The target is a Mor transcription activator domain-containing protein, and the sequence used here may be just one domain of it.

Target sequence: MGMTMNIYEKLKPMENDLRLVYKHGGRVACEIFRDLEIYEEYQKSNAPKMERYTFISEQFKISESLVRAIIKQMGKKICS

The site is mostly helical, with adjoining loops, and mixes nonpolar side chains with charged ones. The binder, an 89-residue minibinder, meets it with two helices and nearby loops.

Starting binder sequence: DLLDLPDDPAENETPEERTLRKAIYVRRGRRAARVLREILADLGDDPEAARLRRLYRRIRRYIHRLKVRTRRRIARGEGSEAALEALNQ

Folding the sequences together gives this model.
């Protein structure tokens, strides 16, 4: 019986490694940290999906369509 | 797991301590790159993976440059057994 992980679940454990690379080495796209946080805000809310997209878009100052795309990407199941 | 090392250098960091810190950054960066490579292999040619491909390439370039500089520090006599171990992991 295998378990399937999503992209968030694969990336989150290495967040500190990514931040270290950003802080002390080269520039890494900062948007990945935003995307992880957006997924976390989405997962912890009990509101309906459309309300979550609006709330998150206002909080992070990005479009609702971009929020939806980020949630879709982070939640995409992949083989582990 | 992540090593519990300071993210900022100590005020009186020795050259050997700096070399070890840089070697540890190489090791941690390689770990992140490995995870990204696995994700990208699973995604294949998915157009939505472009951001992750850019991230992977940037991390690989950084790791390579840092590895070269760290090996030069070791060649100058600023290394340690711990730094070599970290660099080779």
């Amino acid at each position: 019986m295998g378990m399937t992980m999503n992209i968030y679940e694969k990336l989150k454990p290495m967040e500190n490694d990514l931040r270290l690379v950003y802080k002390h080495g080269g520039r890494v796209a900062c948007e990945i940290f935003r995307d992880l946080e957006i997924y976390e805000e989405y997962q912890k809310s009990n509101a309906p999906k459309m309300e979550r997209y609006t709330f998150i878009s206002e909080q992070f100052k990005i479009s609702e369509s971009l929020v939806r795309a980020i949630i879709k990407q982070m939640g995409k199941k992949i083989c582990s | 797991d992540l090593l519990d090392l300071p993210d900022d250098p100590a005020e009186n960091e020795t050259p050997e301590e700096r070399t070890l810190r840089k070697a540890i950054y190489v090791r941690r960066g390689r770990r992140a790159a490995r995870v990204l490579r696995e994700i990208l292999a699973d995604l294949g040619d998915d157009p939505e993976a472009a951001r992750l491909r850019r991230l992977y390439r940037r991390i690989r370039r950084y790791i390579h440059r840092l590895k070269v500089r760290t090996r030069r520090r070791i060649a100058r006599g600023e290394g340690s057994e711990a730094a070599l171990e970290a660099l080779n992991q």

All structures and binding effects here are computed, not measured. Each trial edits the best design so far and is compared with it, and edits carry forward only where stated.

## Trial 1: position 46

Binder aspartate 46, a loop residue salt-bridged to target Lys76, changes to glutamate. No effect on affinity is expected. Glu46 keeps the bridge and also rests against Lys76, while binder Glu48 loses its bridge to target Lys72. Either acid appears to serve.

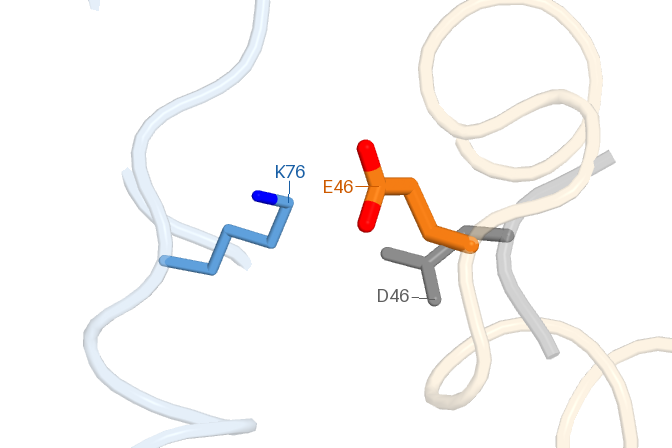
Aspartate 46 to glutamate beside target Lys76, with the old side chain gray, the new one orange and target residues blue. Each close-up shows one of several predicted models, with close polar atoms joined by dashes; the text counts only contacts that most of the models share.

## Trial 2: position 62

Binder tyrosine 62, on helix 2 against target Val21 and Gly25, changes to phenylalanine. Following this edit, the complex shows improved predicted binding, and Phe62 carries forward. The ring keeps both contacts and adds target His24. Removing the hydroxyl probably suits this largely nonpolar patch.

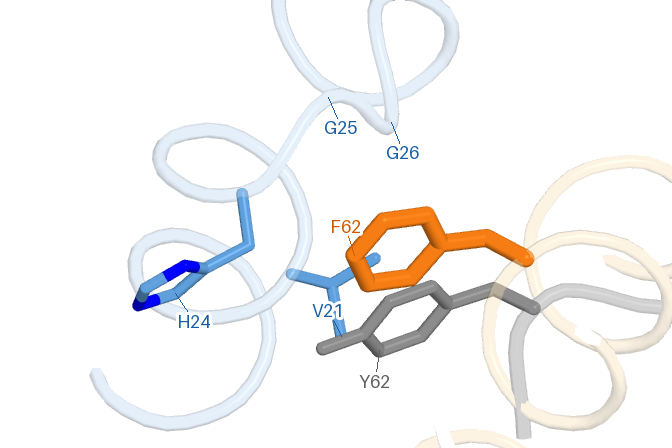
Tyrosine 62 to phenylalanine, with target Val21, His24, Gly25 and Gly26.

## Trial 3: positions 38 and 43

The edits, on binder helix 1, are glutamate 38 to tryptophan and leucine 43 to glutamate. Glu38 forms a salt bridge with target Lys10, and Leu43 touches target Ile7 and Lys76. This variant is predicted to bind more loosely. Trp38 lies against Lys10 without pairing charges, while Glu43 bridges to Lys76 but leaves Ile7. Either loss could be responsible.

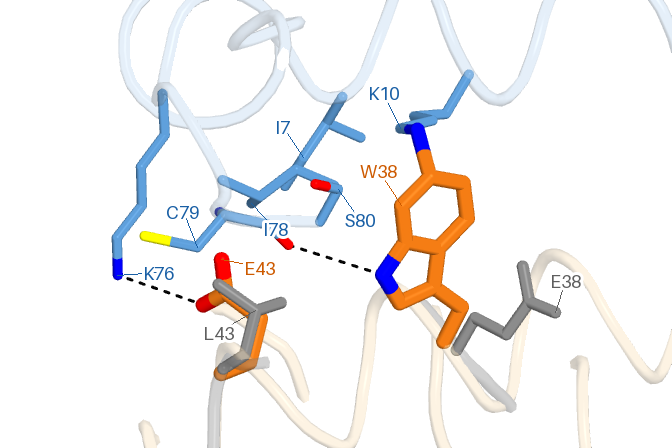
Glutamate 38 to tryptophan and leucine 43 to glutamate, with target Ile7, Lys10, Lys76 and Ile78.

## Trial 4: positions 51 and 59

On binder helix 2, arginine 51 changes to leucine and isoleucine 59 to valine. Arg51 bonds with target Asp35 and Gln73 but sits near target Arg34, and Ile59 touches target Val21. Predicted engagement of the target strengthens, and both edits carry forward. Leu51 rests against target Glu31, while Val59 only grazes target Leu18 and Val21. Relief of repulsion between the arginines may outweigh the lost bonds, though neither edit is tested alone.

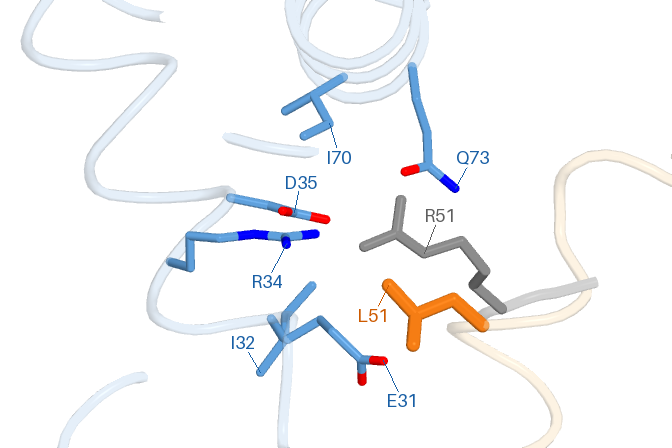
Arginine 51 to leucine, with target Glu31, Ile32, Arg34, Asp35 and Gln73.

## Trial 5: positions 39 and 52

Binder isoleucine 39 and leucine 52 both change to valine. Ile39, on helix 1, touches target Lys10, Leu11 and Ile78, and Leu52, on helix 2, touches target Ile7. The expected effect on affinity is detrimental. Val39 no longer reaches Leu11, and Val52 has no lasting target contact, so one or both are probably too short.

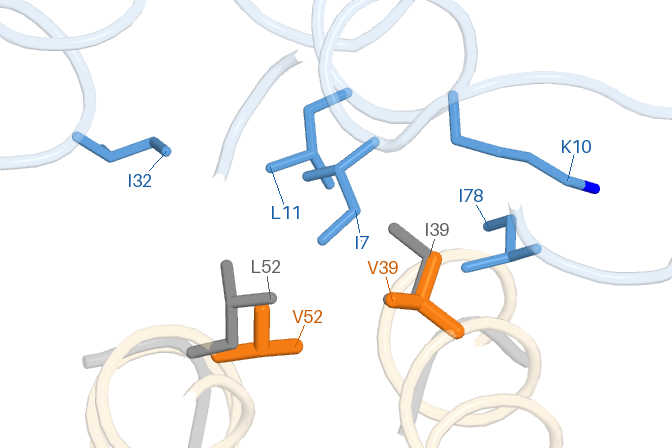
Isoleucine 39 and leucine 52 to valine, with target Ile7, Lys10, Leu11, Ile32 and Ile78.

## Trial 6: position 4

Binder aspartate 4, a loop residue without a regular target partner, changes to asparagine. Following the edit, modelled binding is essentially unchanged. Asn4 also stays clear of the target, so this charge seems to matter little.

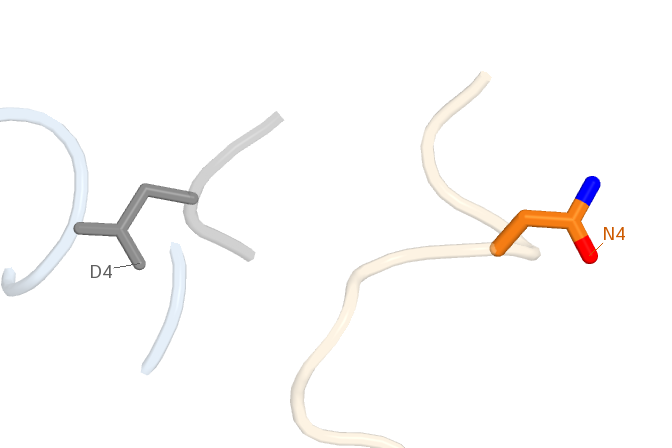
Aspartate 4 to asparagine, with the old binder overlaid on the new pose and no target residue near enough to draw.

## Trial 7: position 62

Binder phenylalanine 62, against target Val21 and His24, changes to glutamine. The binder is expected to hold the target more loosely. Gln62 touches target Val21, Tyr22 and Arg27 but leaves His24, and binder Glu38 loses its bridge to target Lys10. A polar amide is probably a poorer cover for Val21.

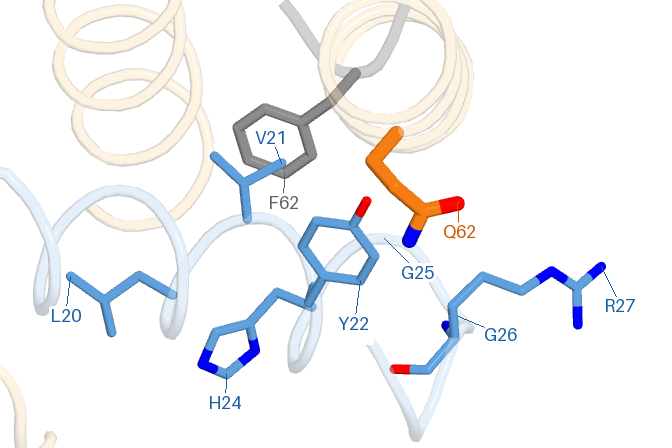
Phenylalanine 62 to glutamine, with target Val21, Tyr22, His24 and Arg27.

## Trial 8: position 6

Binder proline 6, in a loop and making no sustained target contact, changes to isoleucine. Predicted engagement wanes sharply. Ile6 reaches target Asn16, Arg19 and Leu20, and neighboring loop residues gain contacts too, but binder Arg28 leaves Leu20 and binder Glu38 loses its bridge to target Lys10. Proline's rigidity may keep the loop from disturbing helix 1.

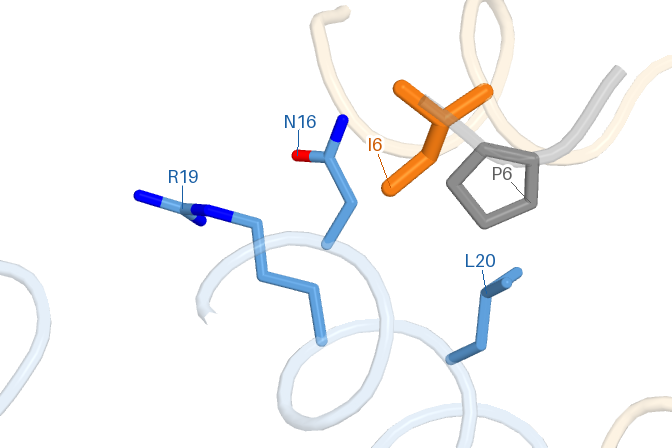
Proline 6 to isoleucine near target Asn16, Arg19 and Leu20, with the old binder overlaid on the new pose.

## Trial 9: position 59

Binder valine 59, which brushes target Leu18 and Val21, changes to tryptophan. The predicted effect on affinity is strongly detrimental. Trp59 presses on Val21 and the binder shifts, parting its Phe62 from Val21 and breaking the bridge from its Arg28 to target Asp17. The indole is probably too large for this space.

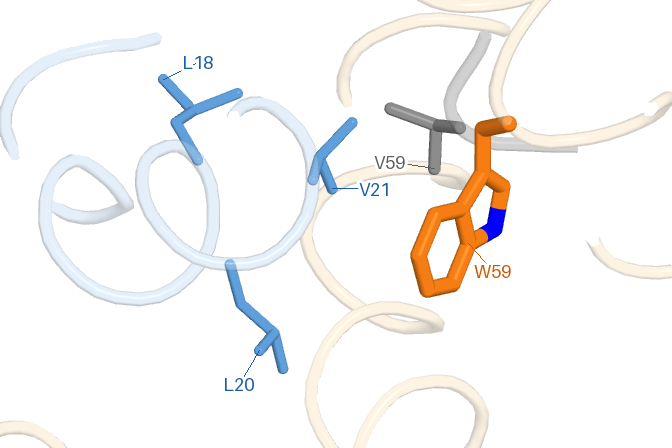
Valine 59 to tryptophan, with target Leu18, Leu20 and Val21.

## Trial 10: position 25

Binder tyrosine 25, on helix 1 against target Leu20 and His24, changes to leucine. After this edit, the complex shows about the same predicted binding. Leu25 keeps both contacts and adds target Val21, suggesting that nonpolar bulk is enough here.

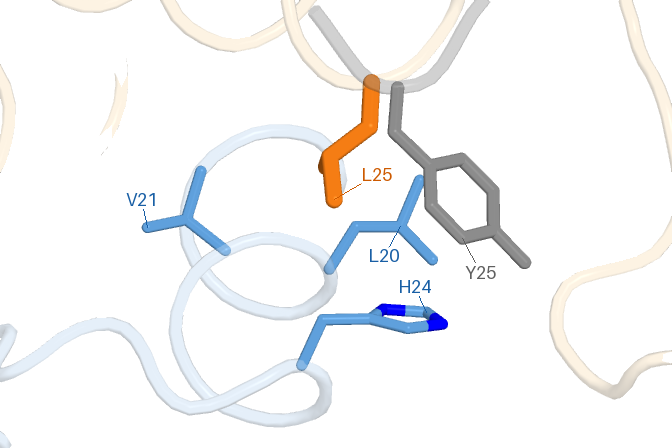
Tyrosine 25 to leucine, with target Leu20, Val21 and His24.

## Trial 11: positions 48 and 65

The binder edits are glutamate 48 to histidine and arginine 65 to isoleucine. Glu48, in a loop, has a backbone hydrogen bond with target Gln73, and Arg65 hydrogen-bonds to the backbone of target Gly25. This variant is predicted to bind far more loosely. His48 keeps its bond, but Ile65 loses touch with the target, and binder Leu55 leaves target Leu18. The missing Gly25 bond is a plausible cause, although removing the charge at 48 may also matter.

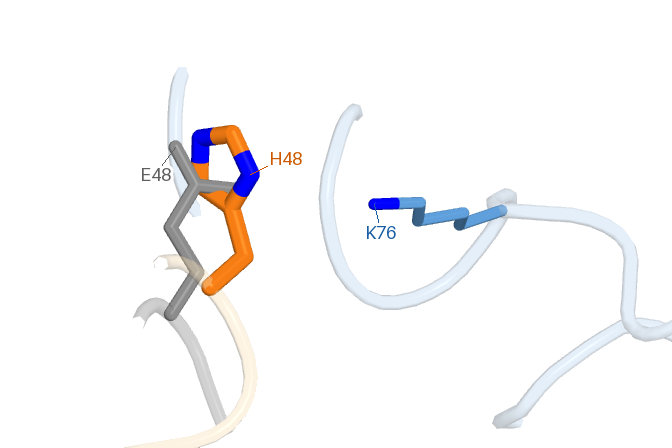
Glutamate 48 to histidine, with target Lys76.

## Trial 12: position 58

Binder arginine 58, on helix 2 against target Arg27, changes to glycine. Computed engagement intensifies, and Gly58 carries forward. It scarcely meets Arg27. Glycine usually destabilizes helices, so the gain likely comes from removing a positive charge that faced another.

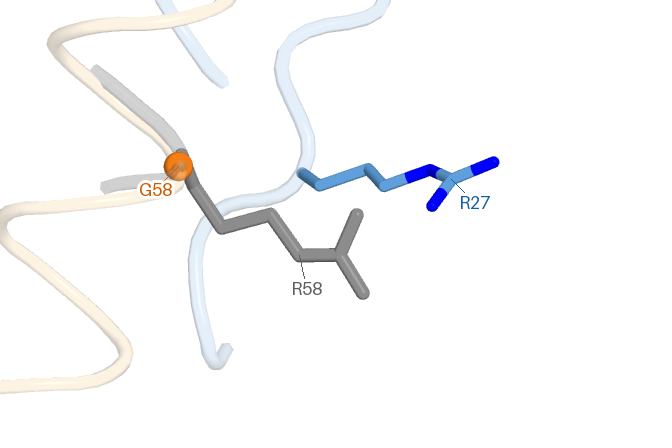
Arginine 58 to glycine, with target Arg27.

## Trial 13: positions 7 and 62

Binder aspartate 7 and phenylalanine 62 both change to valine. Asp7, in a loop, grazes target Lys23, while Phe62 covers target Val21, His24 and Gly26. Little effect on affinity is expected. Val7 skims target Leu20, Val62 touches target Val21 and Gly25, and binder Val59 settles onto Val21. A smaller nonpolar residue may suffice at 62, unless the edits offset each other.

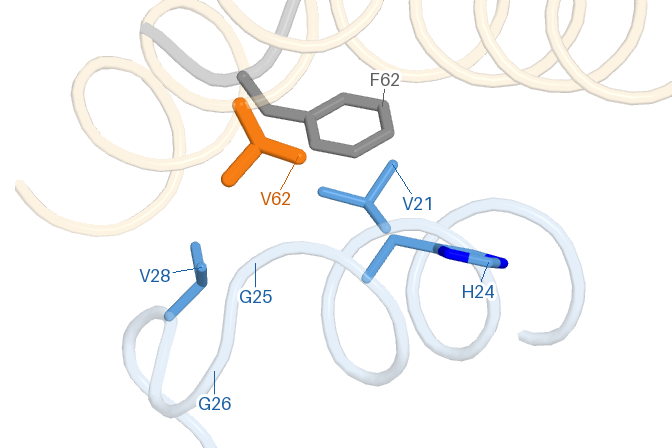
Phenylalanine 62 to valine, with target Val21, His24, Gly25, Gly26 and Val28.

## Trial 14: position 35

Binder valine 35, on helix 1 against target Lys10 and Met14, changes to tyrosine. Following this edit, modelled binding is severely impaired. Tyr35 retains only Met14, binder Glu38 loses its bridge to Lys10, and binder Ile39 leaves target Ile78. The large ring probably crowds a closely fitted stretch.

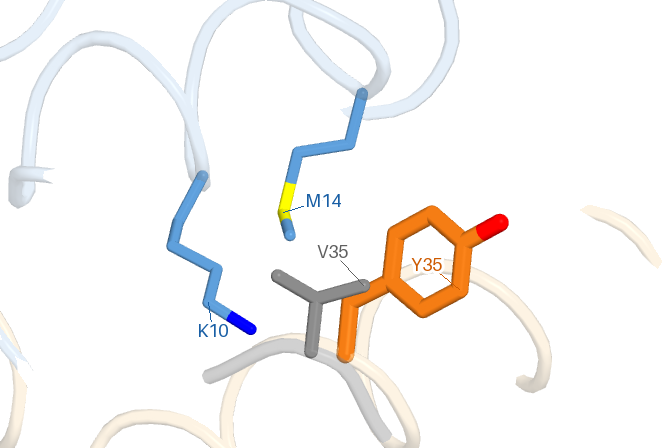
Valine 35 to tyrosine, with target Lys10 and Met14.

## Trial 15: position 31

Binder arginine 31, on helix 1 and salt-bridged to target Asp17, changes to phenylalanine. The binder is predicted to grip the target less tightly. Phe31 leans on target Met14, which apparently does not repay the lost charge pair.

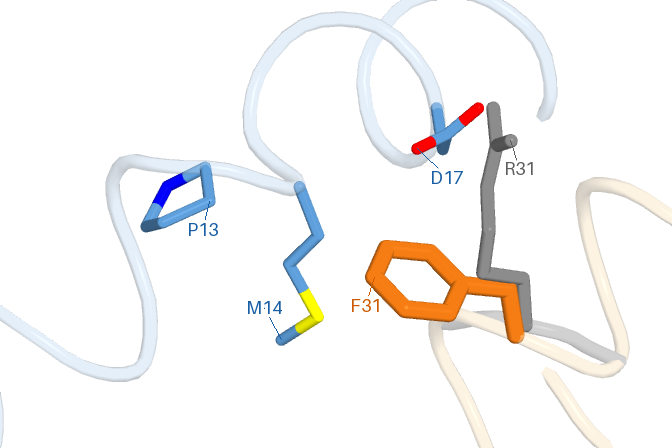
Arginine 31 to phenylalanine, with target Pro13, Met14 and Asp17.

## Trial 16: position 29

Binder glycine 29, on helix 1 and in faint contact with target Val21, changes to glutamine. Predicted engagement wanes. Gln29 hydrogen-bonds to the backbone of target Asp17, but the binder moves: its Tyr25 leaves target His24, and its Arg31 loses the bridge to Asp17. Having no side chain here probably lets the helix sit close.

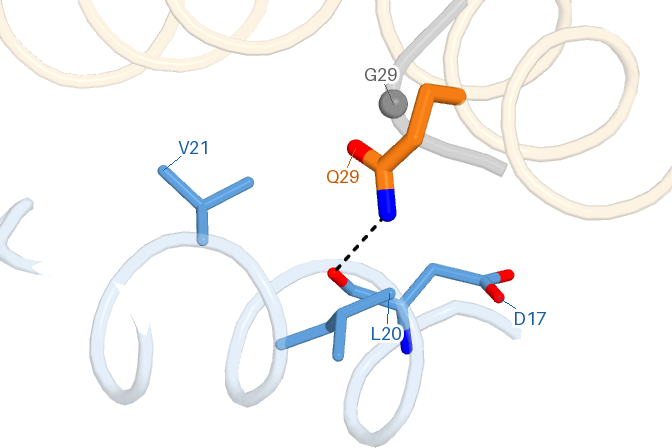
Glycine 29 to glutamine, with target Asp17, Leu20 and Val21.

## Trial 17: positions 51 and 62

The binder edits are leucine 51 to asparagine and phenylalanine 62 to methionine. Leu51 touches target Glu31 and Ile32, and Phe62 touches target Val21, His24 and Gly26. The computed effect on affinity is detrimental. Asn51 trades its packing for a hydrogen bond to target Gln73, Met62 lies along target Val21 and Gly25 through Arg27, and binder Leu55 leaves target Leu18 and Val28. Looser packing along helix 2 may explain the result, with either edit contributing.

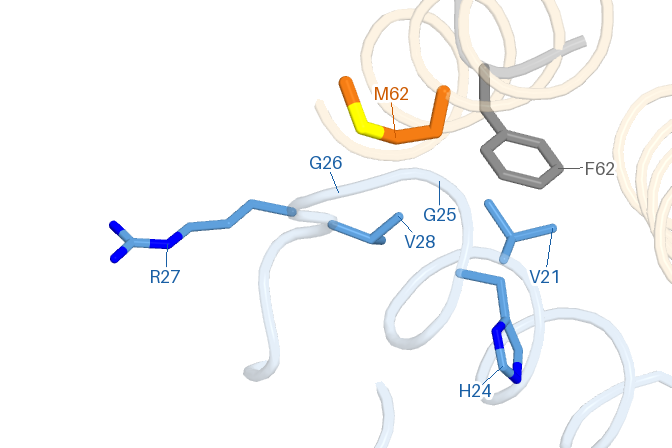
Phenylalanine 62 to methionine, with target Val21 and His24 through Val28.

## Trial 18: position 31

Binder arginine 31, paired with target Asp17, changes to leucine. Following the edit, the complex shows impaired predicted binding. Leu31 finds no stable partner. As with phenylalanine, the lost salt bridge is the likely cost.

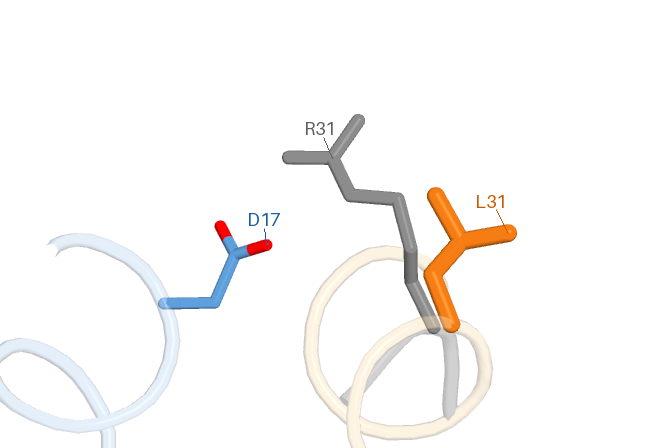
Arginine 31 to leucine, with target Asp17.

## The overall best design

The best design carries tyrosine 62 to phenylalanine, arginine 51 to leucine, isoleucine 59 to valine and arginine 58 to glycine. It is predicted to bind far better than the start, and its interface is modelled with confidence.

Final binder sequence: DLLDLPDDPAENETPEERTLRKAIYVRRGRRAARVLREILADLGDDPEAALLRRLYRGVRRFIHRLKVRTRRRIARGEGSEAALEALNQ

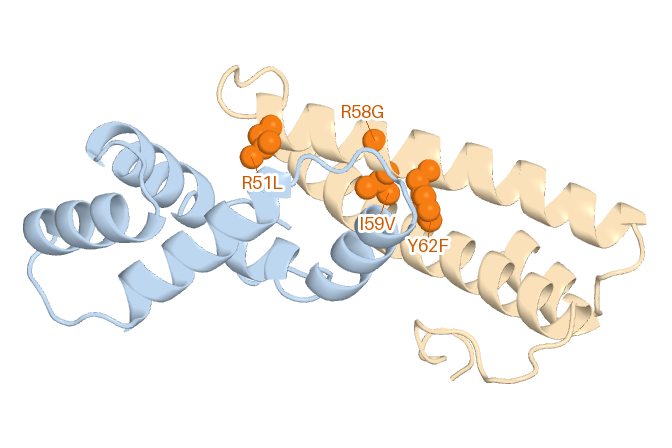
The final complex, with the target pale blue, the binder pale orange and side chains that differ from the start as orange spheres.

## What this target wants

The predictions favor a closely fitted nonpolar face. Binder Val35, Leu36, Ile39, Leu43 and Leu52 cover the target around Ile7, Leu11, Met14 and Ile78, while binder Leu51 and Leu55 meet target Ile32. Binder position 25 accepts tyrosine or leucine, and 62 does better with phenylalanine than with tyrosine or glutamine.

Around that face, they favor complementary polar groups: binder Arg28 and Arg31 facing target Asp17, acids at binder positions 8, 38 and 46 facing target Lys23, Lys10 and Lys76, and probably binder Arg65 bonding to the backbone of target Gly25.

They disfavor arginine at binder position 58, beside target Arg27, and possibly at 51, near target Arg34. They also argue against bulky replacements at binder positions 29, 35 and 59, shortening 39 and 52 together, and exchanging Pro6 for isoleucine. A new contact often fails to improve predicted binding when it displaces existing packing or salt bridges.